Substitutions in a nanobody designed against a Bacilli aminopeptidase

The target was an aminopeptidase from Bacilli, and the sequence used may be just one domain of it. The site combined hydrophobic side chains from helices and strands with an adjoining, more polar loop. All structures and binding effects described here were computed, and none was measured.

Target sequence: MTSTKKNESISEAALIKYANLAVQIGVNVQKNQLVIVHSDLEHAEFARFVQKAAYKAGASNVVMDWTDEETTKQQLVYATVETIAEFPEWKILRHKAWINQGAAFIRIISETPGIYNTVPSNRMSLLQKTPRKYLNFYYEKTRSYEIRWNLVVVPSFTWATTLFPTFNKEEAVSKLWGMILKGARADGEHPFNDCKFMIKTWKLGKIF

Starting nanobody (VHH) sequence: EVQLVESGGGLVQAGGSLRLSCVASGIDIDNKMMAWYRQPPGNERDWVATIIYGLLLYADSVKGRFTVSRDNAKNTLYLQMNSLEPEDTATYYCWDFSGQIWGQGTLVTVSS

Folding the sequences together gives this model.
């Protein structure tokens, strides 16, 4: 009952509301603050709404940090174990610089079920463990809420079609969007008020 | 080796409650998308609930009665099932979306 009869795809207005929620409530972007947006290329449209919302909220700059799960998979398949286990020094240094500048961090997240099914488990373990090893200083600050951060959940095509296999791709994504926005309290008349309670319970980097 | 092991199933009267557990080993479930599915006798698996970070999604048939949660210190996913109905009778499976790994399942039987 959460989806409407007249909306087979999620409206741009709803996406803009969600982006504003992530920026204004999720990390409470301050005037002249640096904002870092982490997003996979699959979610670039929504990531651009988040960037625009951050600038409109007064961000001094918005750094887009893009990933691509397909190219990650190719690295996991073709690179050496040693390469997968390495973490470039420039990635460490940029995180230190961002933290020192007082940046707020918005991570747009999703899942793509099955994308890594053919990757050996030891290589998957290295992919998961390596950033935790080298960016521990950053993750400690996220856990202690010393930096402002927010995780923003968005659908992927594969996630949506896995959950709703009888729907066509567009319908499945639209239904999943509706569920996500309702769960985030972003689809109501007053989403900012509704979302404050939920954000406190999400272990997001929101400080109240 | 990644494993998901469900437990907590059993026979319960209609209106009763059960709490299912899914203990993960070989992966850290803290930041993973996890789900509960169920397979009623003679039927296909149906989605029940999903947890991704702090976002909780429920199938309409269980909303308000079932609650998914996780305890990261114990690497365990939970499904609290209240107000059980005979239609909830099924084998319940824990699912790791990114790894596409199922547990072995735990049988829940709700008698009228």
């Amino acid at each position: 009952m959460t989806s409407t009869k007249k909306n087979e795809s999620i409206s741009e207005a709803a996406l803009i509301k969600y982006a504003n929620l992530a920026v204004q409530i999720g990390v409470n972007v301050q005037k002249n603050q640096l904002v870092i947006v982490h997003s996979d290329l699959e979610h670039a449209e929504f990531a651009r709404f988040v960037q625009k919302a951050a600038y409109k909220a007064g961000a001094s700059n918005v750094v887009m940090d893009w990933t691509d799960e397909e190219t990650t998979k190719q690295q996991l398949v073709y690179a050496t174990v040693e390469t997968i286990a390495e973490f470039p020094e420039w990635k460490i240094l940029r995180h230190k610089a961002w933290i020192n500048q007082g940046a707020a961090f918005i991570r747009i997240i999703s899942e793509t079920p099955g994308i890594y099914n053919t990757v050996p488990s030891n290589r998957m373990s290295l992919l998961q463990k390596t950033p935790r090893k080298y960016l521990n200083f950053y993750y400690e600050k996220t856990r202690s809420y010393e930096i402002r951060w927010n995780l923003v959940v968005v659908p992927s095509f594969t996630w949506a079609t896995t959950l709703f296999p009888t729907f066509n791709k567009e319908e499945a994504v639209s239904k999943l969007w509706g569920m996500i926005l309702k769960g985030a309290r972003a689809d109501g008349e007053h989403p900012f008020n509704d979302c404050k309670f939920m954000i406190k319970t999400w272990k997001l980097g929101k400080i109240f | 080796e990644v494993q998901l092991v469900e437990s907590g199933g059993g026979l319960v009267q209609a209106g009763g409650s059960l709490r299912l557990s899914c203990v993960a080993s070989g992966i850290d479930i803290d930041n993973k998308m996890m789900a509960w599915y169920r397979q009623p006798p003679g039927n296909e698996r149906d989605w029940v609930a999903t947890i991704i970070y702090g976002l909780l999604l429920y199938a309409d048939s269980v909303k308000g009665r079932f609650t998914v949660s996780r305890d990261n210190a114990k690497n365990t996913l939970y499904l609290q099932m209240n107000s059980l109905e005979p239609e909830d009778t099924a084998t319940y499976y824990c699912w790791d979306f990114s790894g596409q790994i199922w547990g072995q399942g735990t049988l829940v039987t709700v008698s009228s």

Residues are numbered sequentially along each chain, not by an antibody scheme. In the starting model, the binder's CDR2 lay against the target's I109, L151, V153, W159 and the helix carrying M179, while framework W47 touched the target's L163 and M179. CDR3 met the target loop around P113, and D28 of CDR1 formed a salt bridge with the target's R132. Each step altered the parent, meaning the best design up to that point.

Step 1. L55N replaced a CDR2 leucine that packed against the target's V153, I180, G183 and W202. In simulations of the complex, the variant was predicted to bind far less favorably than the parent and was dropped. No reliable binding mode emerged. Asparagine is close to leucine in size, so the likely problem was a polar amide in a hydrophobic pocket.

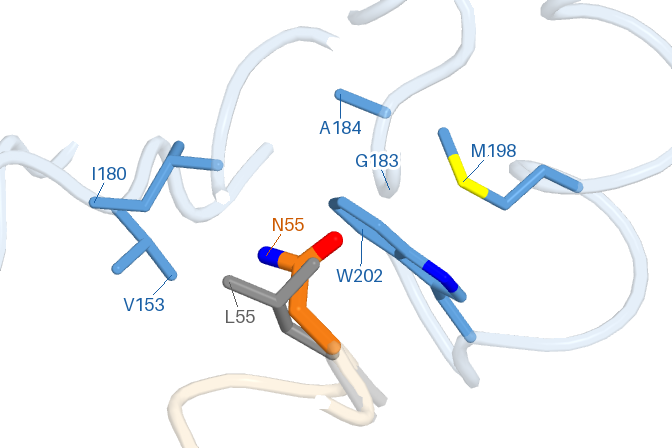
L55N laid onto the parent's pose near the target's V153, I180, G183 and W202, with the old side chain gray, the new one orange and target residues blue. The close-ups each come from a single predicted structure, whose polar contacts are dashed; the text follows the consensus of the predictions, so the two can differ.

Step 2. L57I+Y58M+G99I changed L57, which lay on the target's W159 and M179, along with Y58 and G99, which only grazed the target's M179 and N117, respectively. Following these substitutions, the target was predicted to be bound less well, and the parent was kept. The variant's placement was uncertain, and the loss could not be assigned to any one change.

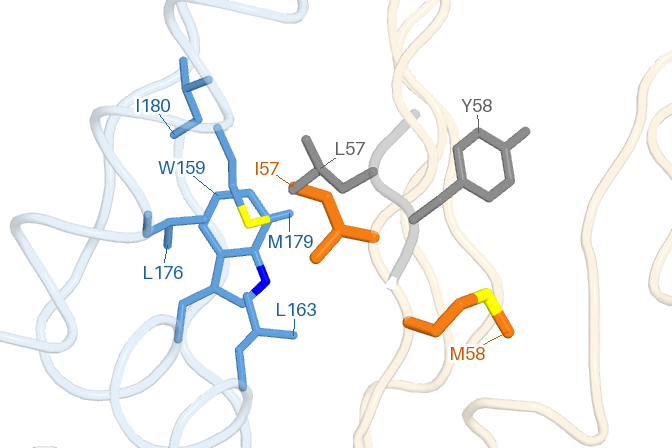
L57I and Y58M near the target's W159, L176 and M179.

Step 3. L55A shortened the leucine that contacted the target's V153, I180, G183 and W202. Once it was made, the modelled interaction was undermined, and the variant was set aside. Alanine only brushed the target's V153 and M198, and predicted binding suffered even though the binder's K63 was no longer near the target's like-charged K182. The predicted loss was smaller than with asparagine, suggesting that underfilling this pocket cost less than putting a polar group in it.

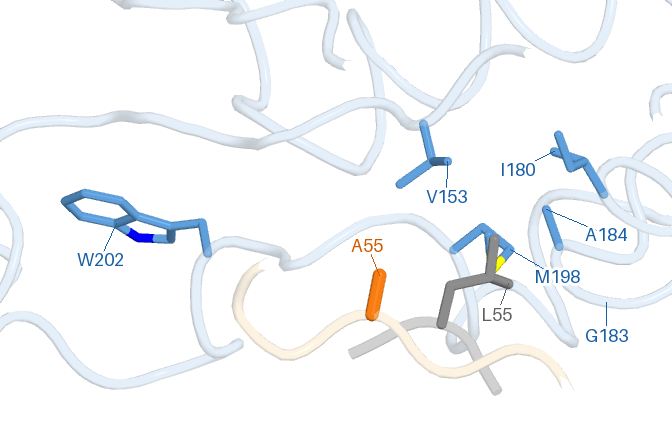
L55A with the target's V153, I180, M198 and W202.

Step 4. Y58T replaced a CDR2 tyrosine in marginal contact with the target's M179. The computed interaction was essentially undisturbed, and the parent stayed in place. Threonine made the same faint contact, so the aromatic ring probably contributed little at this edge of the interface.

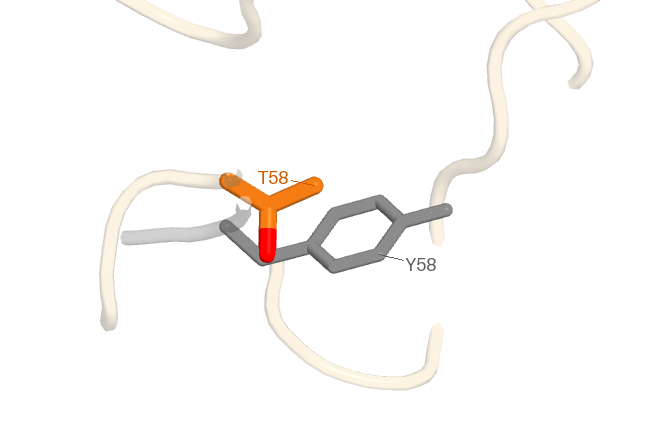
Y58T, with no target residue close enough to be drawn.

Step 5. M33I+L57F+F97N changed three binder residues that rested on the target's W159. M33 also touched the target's E111, L57 its M179, and F97 its P113. The predicted effect on binding was severely detrimental, and none was retained. The complex could not be modelled with confidence. Disturbing the tryptophan's cover from several sides was a plausible cause, though the individual effects were not separable.

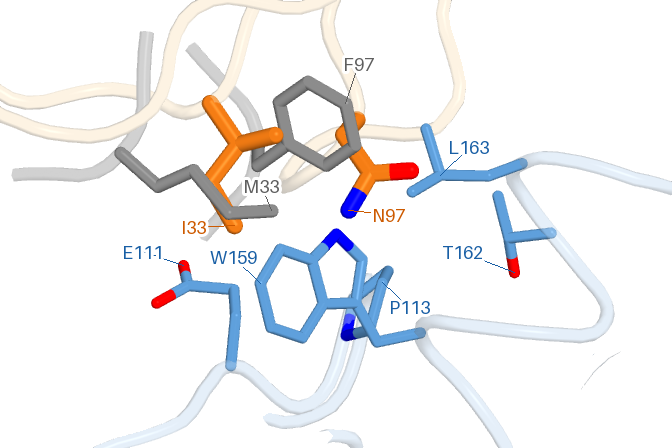
F97N and M33I near the target's E111, P113 and W159.

Step 6. F97L+S98K altered CDR3, where F97 packed against the target's P113 and W159 and S98 skimmed its E111, P113, G114 and N117. The pair was expected to raise affinity, and the variant became the parent. L97 lay against the target's E111 and P113, K98 lightly touched its N117, M124 and Q128, and the binder's D60 gained a salt bridge to the target's K175. That distant bridge may have helped, but the modest local contacts did not show which substitution mattered.

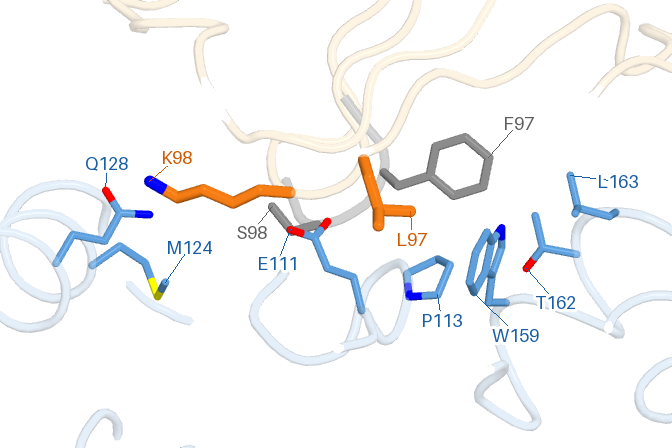
S98K and F97L with the target's E111, P113, Q128 and W159.

Step 7. L55H+W95K replaced L55, then against the target's V153 and I180, and CDR3's W95, at the fringe of the target's P113 and T162. In simulations, this variant was computed to bind much less favorably than the parent and was discarded. It had no dependable pose. A polar ring at position 55 may have repeated the problem of step 1, although the loss of W95 could also have contributed.

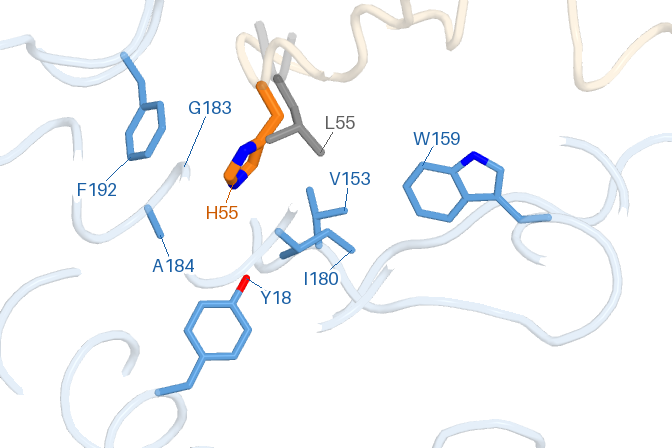
L55H near the target's V153, I180 and G183.

Step 8. M33K+T50I+L55R changed M33, on the target's E111 and W159, T50, in slight contact with its L163, and L55, on its V153 and I180. The target was predicted to be bound far worse afterward, so the parent remained. The nanobody shifted: K33 kept only the target's E111, I50 had no lasting contact, and R55 moved to the target's F208. The binder's W47, Y53 and L57 each lost a hydrophobic contact, while W95 and Q100 gained contacts. Two new charges in largely nonpolar surroundings probably drove the rearrangement.

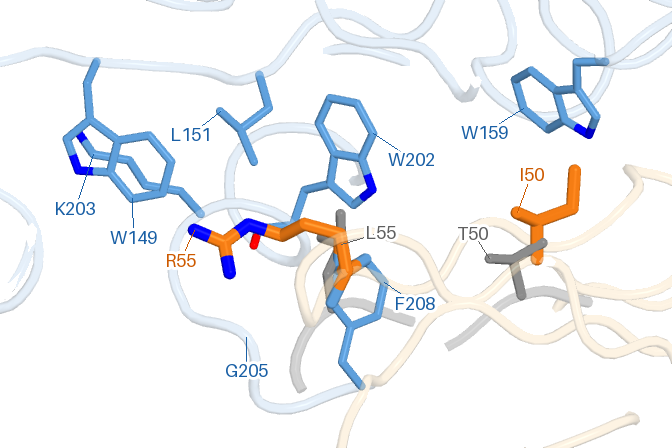
L55R and T50I, with the old binder laid onto the new pose, near the target's L151, W159, W202 and F208.

Step 9. G54S+L56G+L57D altered CDR2, where G54 and L56 had no persistent target contact and L57 covered the target's W159 and M179. With these made, the modelled interaction was greatly undermined, and they were not carried forward. No trustworthy pose was found. A carboxylate would be costly to bury on that hydrophobic surface, but removing one glycine and adding another might also have reshaped the loop.

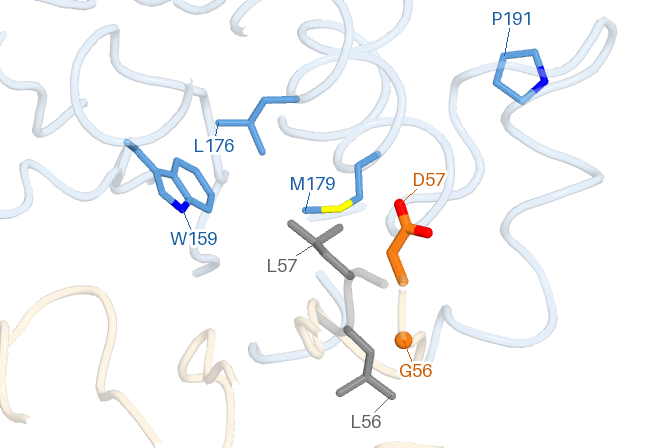
L57D and L56G near the target's W159, L176 and M179.

Step 10. M33V replaced the CDR1 methionine lying against the target's E111 and W159. Due to this substitution, the computed interaction was undermined, and methionine was kept. Valine still touched the target's E111 but not W159. Its branched shape apparently fitted poorly beside the tryptophan.

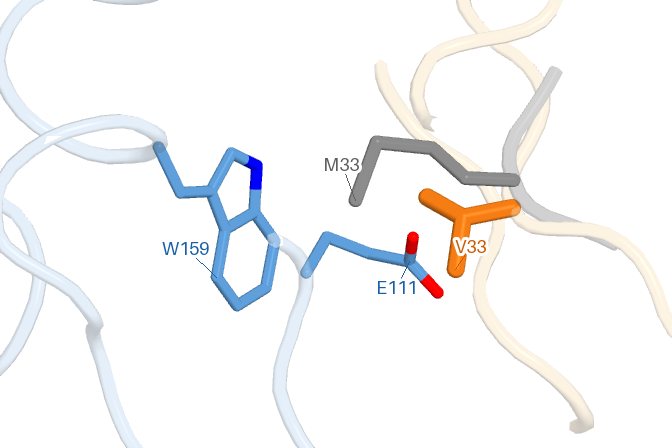
M33V beside the target's E111 and W159.

Step 11. I52F replaced a CDR2 isoleucine that sat on the target's V153 and W159. The predicted effect on binding was strongly favorable, and this variant became the parent. F52 kept the target's V153 and, in place of W159, reached I109, S110 and E111. The broad ring probably filled space between strand and loop that isoleucine had left open. The salt bridge from the binder's D60 disappeared, so the gain did not depend on it.

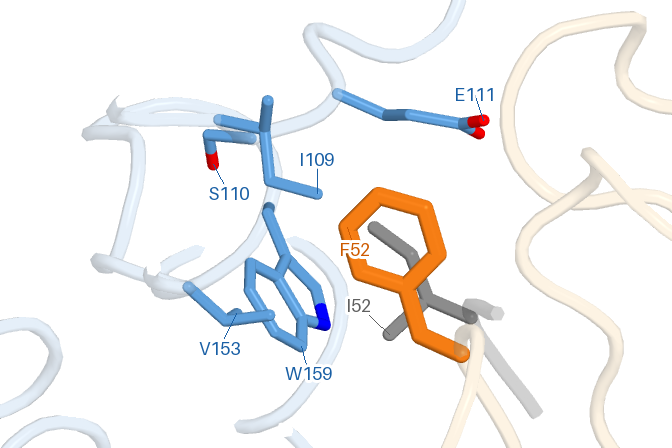
I52F among the target's I109, S110, E111, V153 and W159.

Step 12. M33Q replaced the methionine that packed on the target's E111 and W159 and now also had a backbone hydrogen bond to E111. It was expected to lower affinity and was not adopted. Glutamine touched and hydrogen-bonded to the target's W159 but lost E111, and the binder's F52 took over from L57 in contacting W159. The new hydrogen bond seemingly did not repay the lost contacts and the burial of an amide.

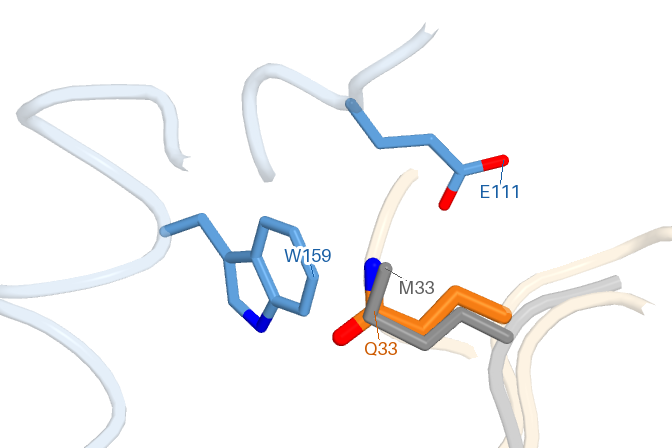
M33Q beside the target's E111 and W159.

Step 13. K32R+M33A+L97F changed K32, which grazed the target's E111, M33, which engaged E111 and W159, and L97, by then on the target's P113 and W159. In simulations, the variant was predicted to bind more favorably and became the parent. R32 stayed peripheral, while A33 kept both packing partners and the backbone hydrogen bond. The restored F97 spread across the target's E111, P113, W159, T162 and L163. The binder's K98 gained a salt bridge to the target's E111, and G99 a backbone hydrogen bond to its N117. F52 traded the target's E111 for W159, and L57 and W95 each lost a contact. A smaller residue at 33 may have let CDR3 settle closer, though this step alone could not apportion credit.

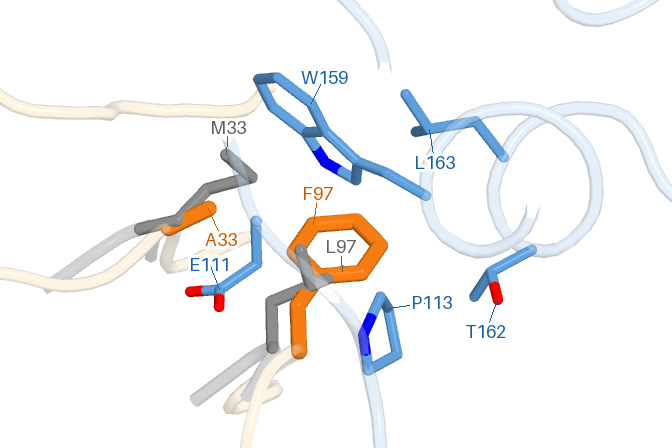
L97F and M33A with the target's E111, P113, W159, T162 and L163.

Step 14. F52L replaced the ring spanning the target's I109, S110, V153 and W159. Following it, binding was predicted to be far worse, and phenylalanine stayed. The variant could not be placed reliably. With both isoleucine and leucine inferior, hydrophobicity alone seemed insufficient here, and the ring's size and flatness probably mattered.

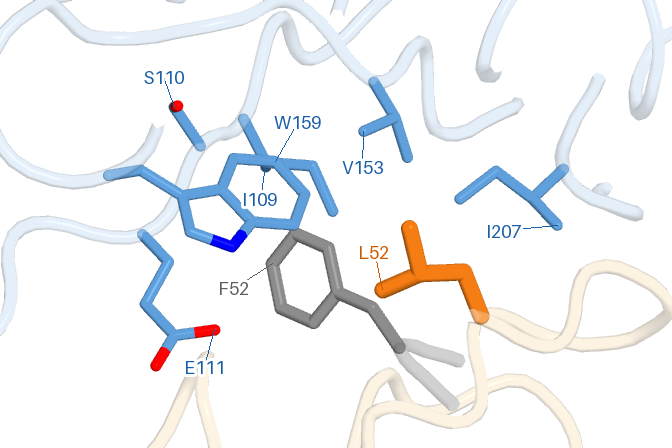
F52L near the target's I109, S110, V153 and W159.

Step 15. L55Y+Y58L changed L55, now against the target's V153, I180, G183 and I207, and Y58, still just touching its M179. Once both were made, the modelled interaction was badly undermined, and the parent was retained. No credible pose resulted. Because position 58 had tolerated threonine, the likelier cause was a tyrosine too bulky or polar for the leucine's pocket.

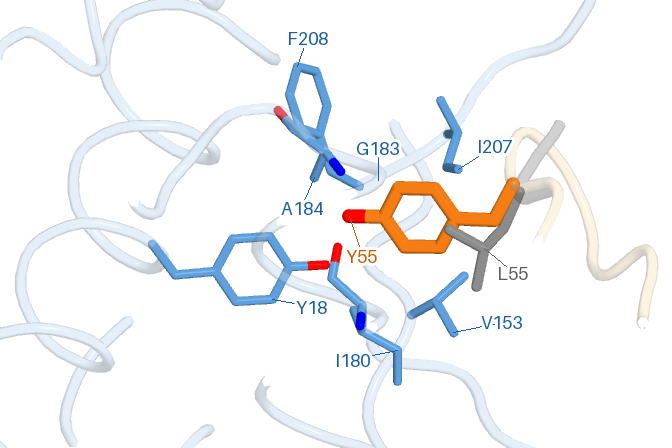
L55Y laid onto the parent's pose near the target's V153, I180, G183 and I207.

Step 16. Y53W+Q100N changed CDR2's Y53, on the target's I109 and L151, and CDR3's Q100, which packed on the target's P113 and G114 and hydrogen-bonded to N117. Due to the pair, the computed interaction was greatly weakened, and both were dropped. W53 added the target's W202, but N100 only brushed G114 and N117. The binder's A33 lost its hydrogen bond and its hold on the target's W159, and F97 lost the target's T162. The shorter amide may have fallen short of its partner, or the larger ring may have displaced the binder.

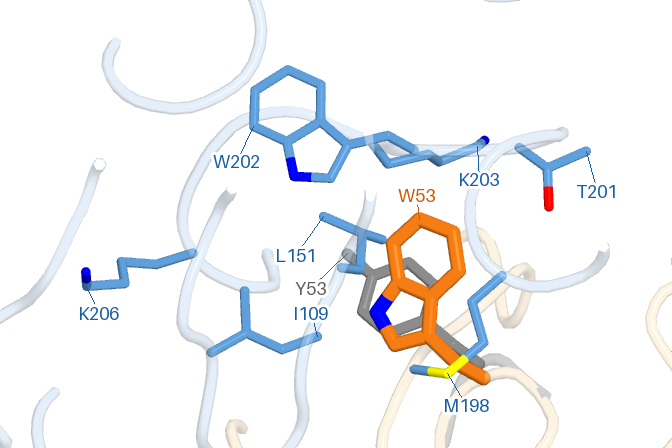
Y53W with the target's I109, L151 and W202.

Step 17. G99P replaced the CDR3 glycine whose backbone hydrogen-bonded to the target's N117. The predicted effect was strongly detrimental, and glycine was kept. Proline only skimmed the target's Y116 and N117. Despite a few new contacts elsewhere, the binder's A33 left the target's W159, and F97 left its T162 and L163. Proline has no backbone NH and restricts loop shape, either of which could explain the loss.

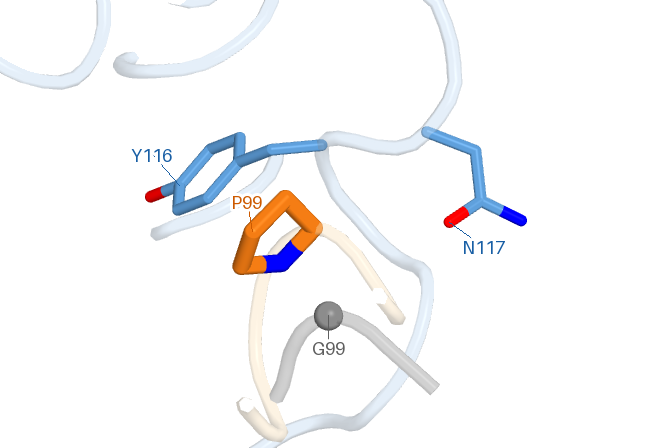
G99P beside the target's Y116 and N117.

Step 18. A33M replaced the alanine that touched the target's E111 and W159 and had a backbone hydrogen bond to E111. It was expected to lower affinity, and alanine stayed. Methionine kept the packing but not the hydrogen bond. The binder's L57 and W95 regained contacts, but F97 lost the target's L163, and K98 lost salt bridges to its E69 and E111. This reversal isolated a benefit of alanine, probably the room it left for CDR3.

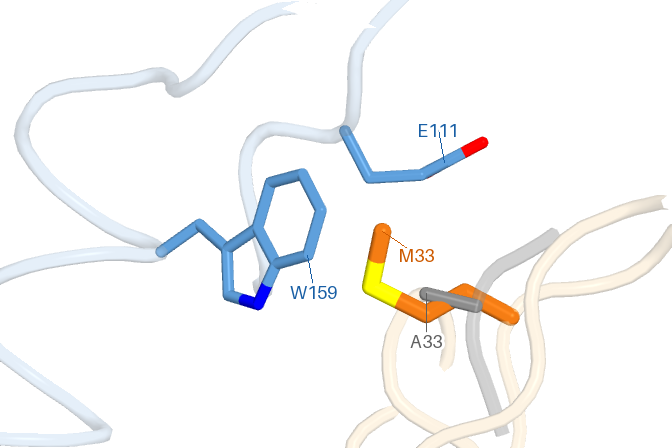
A33M beside the target's E111 and W159.

The best design was that of step 13, which differed from the start by K32R+M33A+I52F+S98K. It was predicted to bind far better than the starting nanobody, with a confidently modelled interface.

Final sequence: EVQLVESGGGLVQAGGSLRLSCVASGIDIDNRAMAWYRQPPGNERDWVATIFYGLLLYADSVKGRFTVSRDNAKNTLYLQMNSLEPEDTATYYCWDFKGQIWGQGTLVTVSS

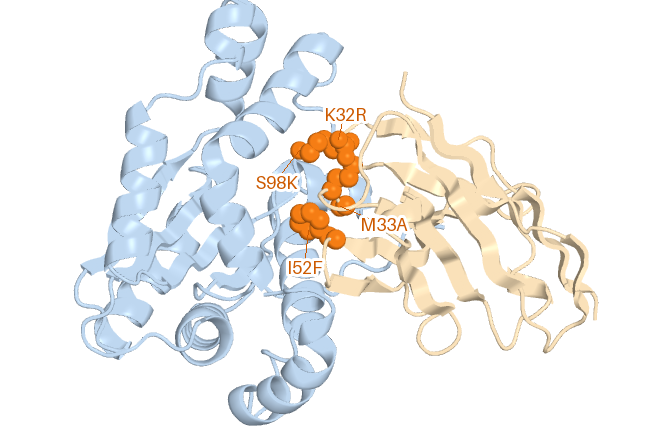
The whole final complex, with the target pale blue, the binder pale orange and side chains that differ from the start as orange spheres.

For this target, the predictions favored a closely fitted hydrophobic core. The clearest preferences were phenylalanine at binder position 52, over the target's I109, V153 and W159, leucine at 55, against its V153 and I180, and alanine at 33, beside its E111 and W159. F97 covered the target's P113, W159 and L163, while W47, Y53 and L57 completed the nonpolar surface, though none of these four was varied alone.

Around that core, the favored design placed K98 by the target's E69 and E111, G99 and Q100 by its N117, and D28 by its R132. Position 58 tolerated a smaller residue, and the value of R32 was unresolved. The predictions argued against polar or undersized residues at 55, aliphatic residues at 52, valine, glutamine or methionine in place of A33, and proline at 99. Less directly, they also disfavored bulky rings at 55 and charges at 33, 55 or 57.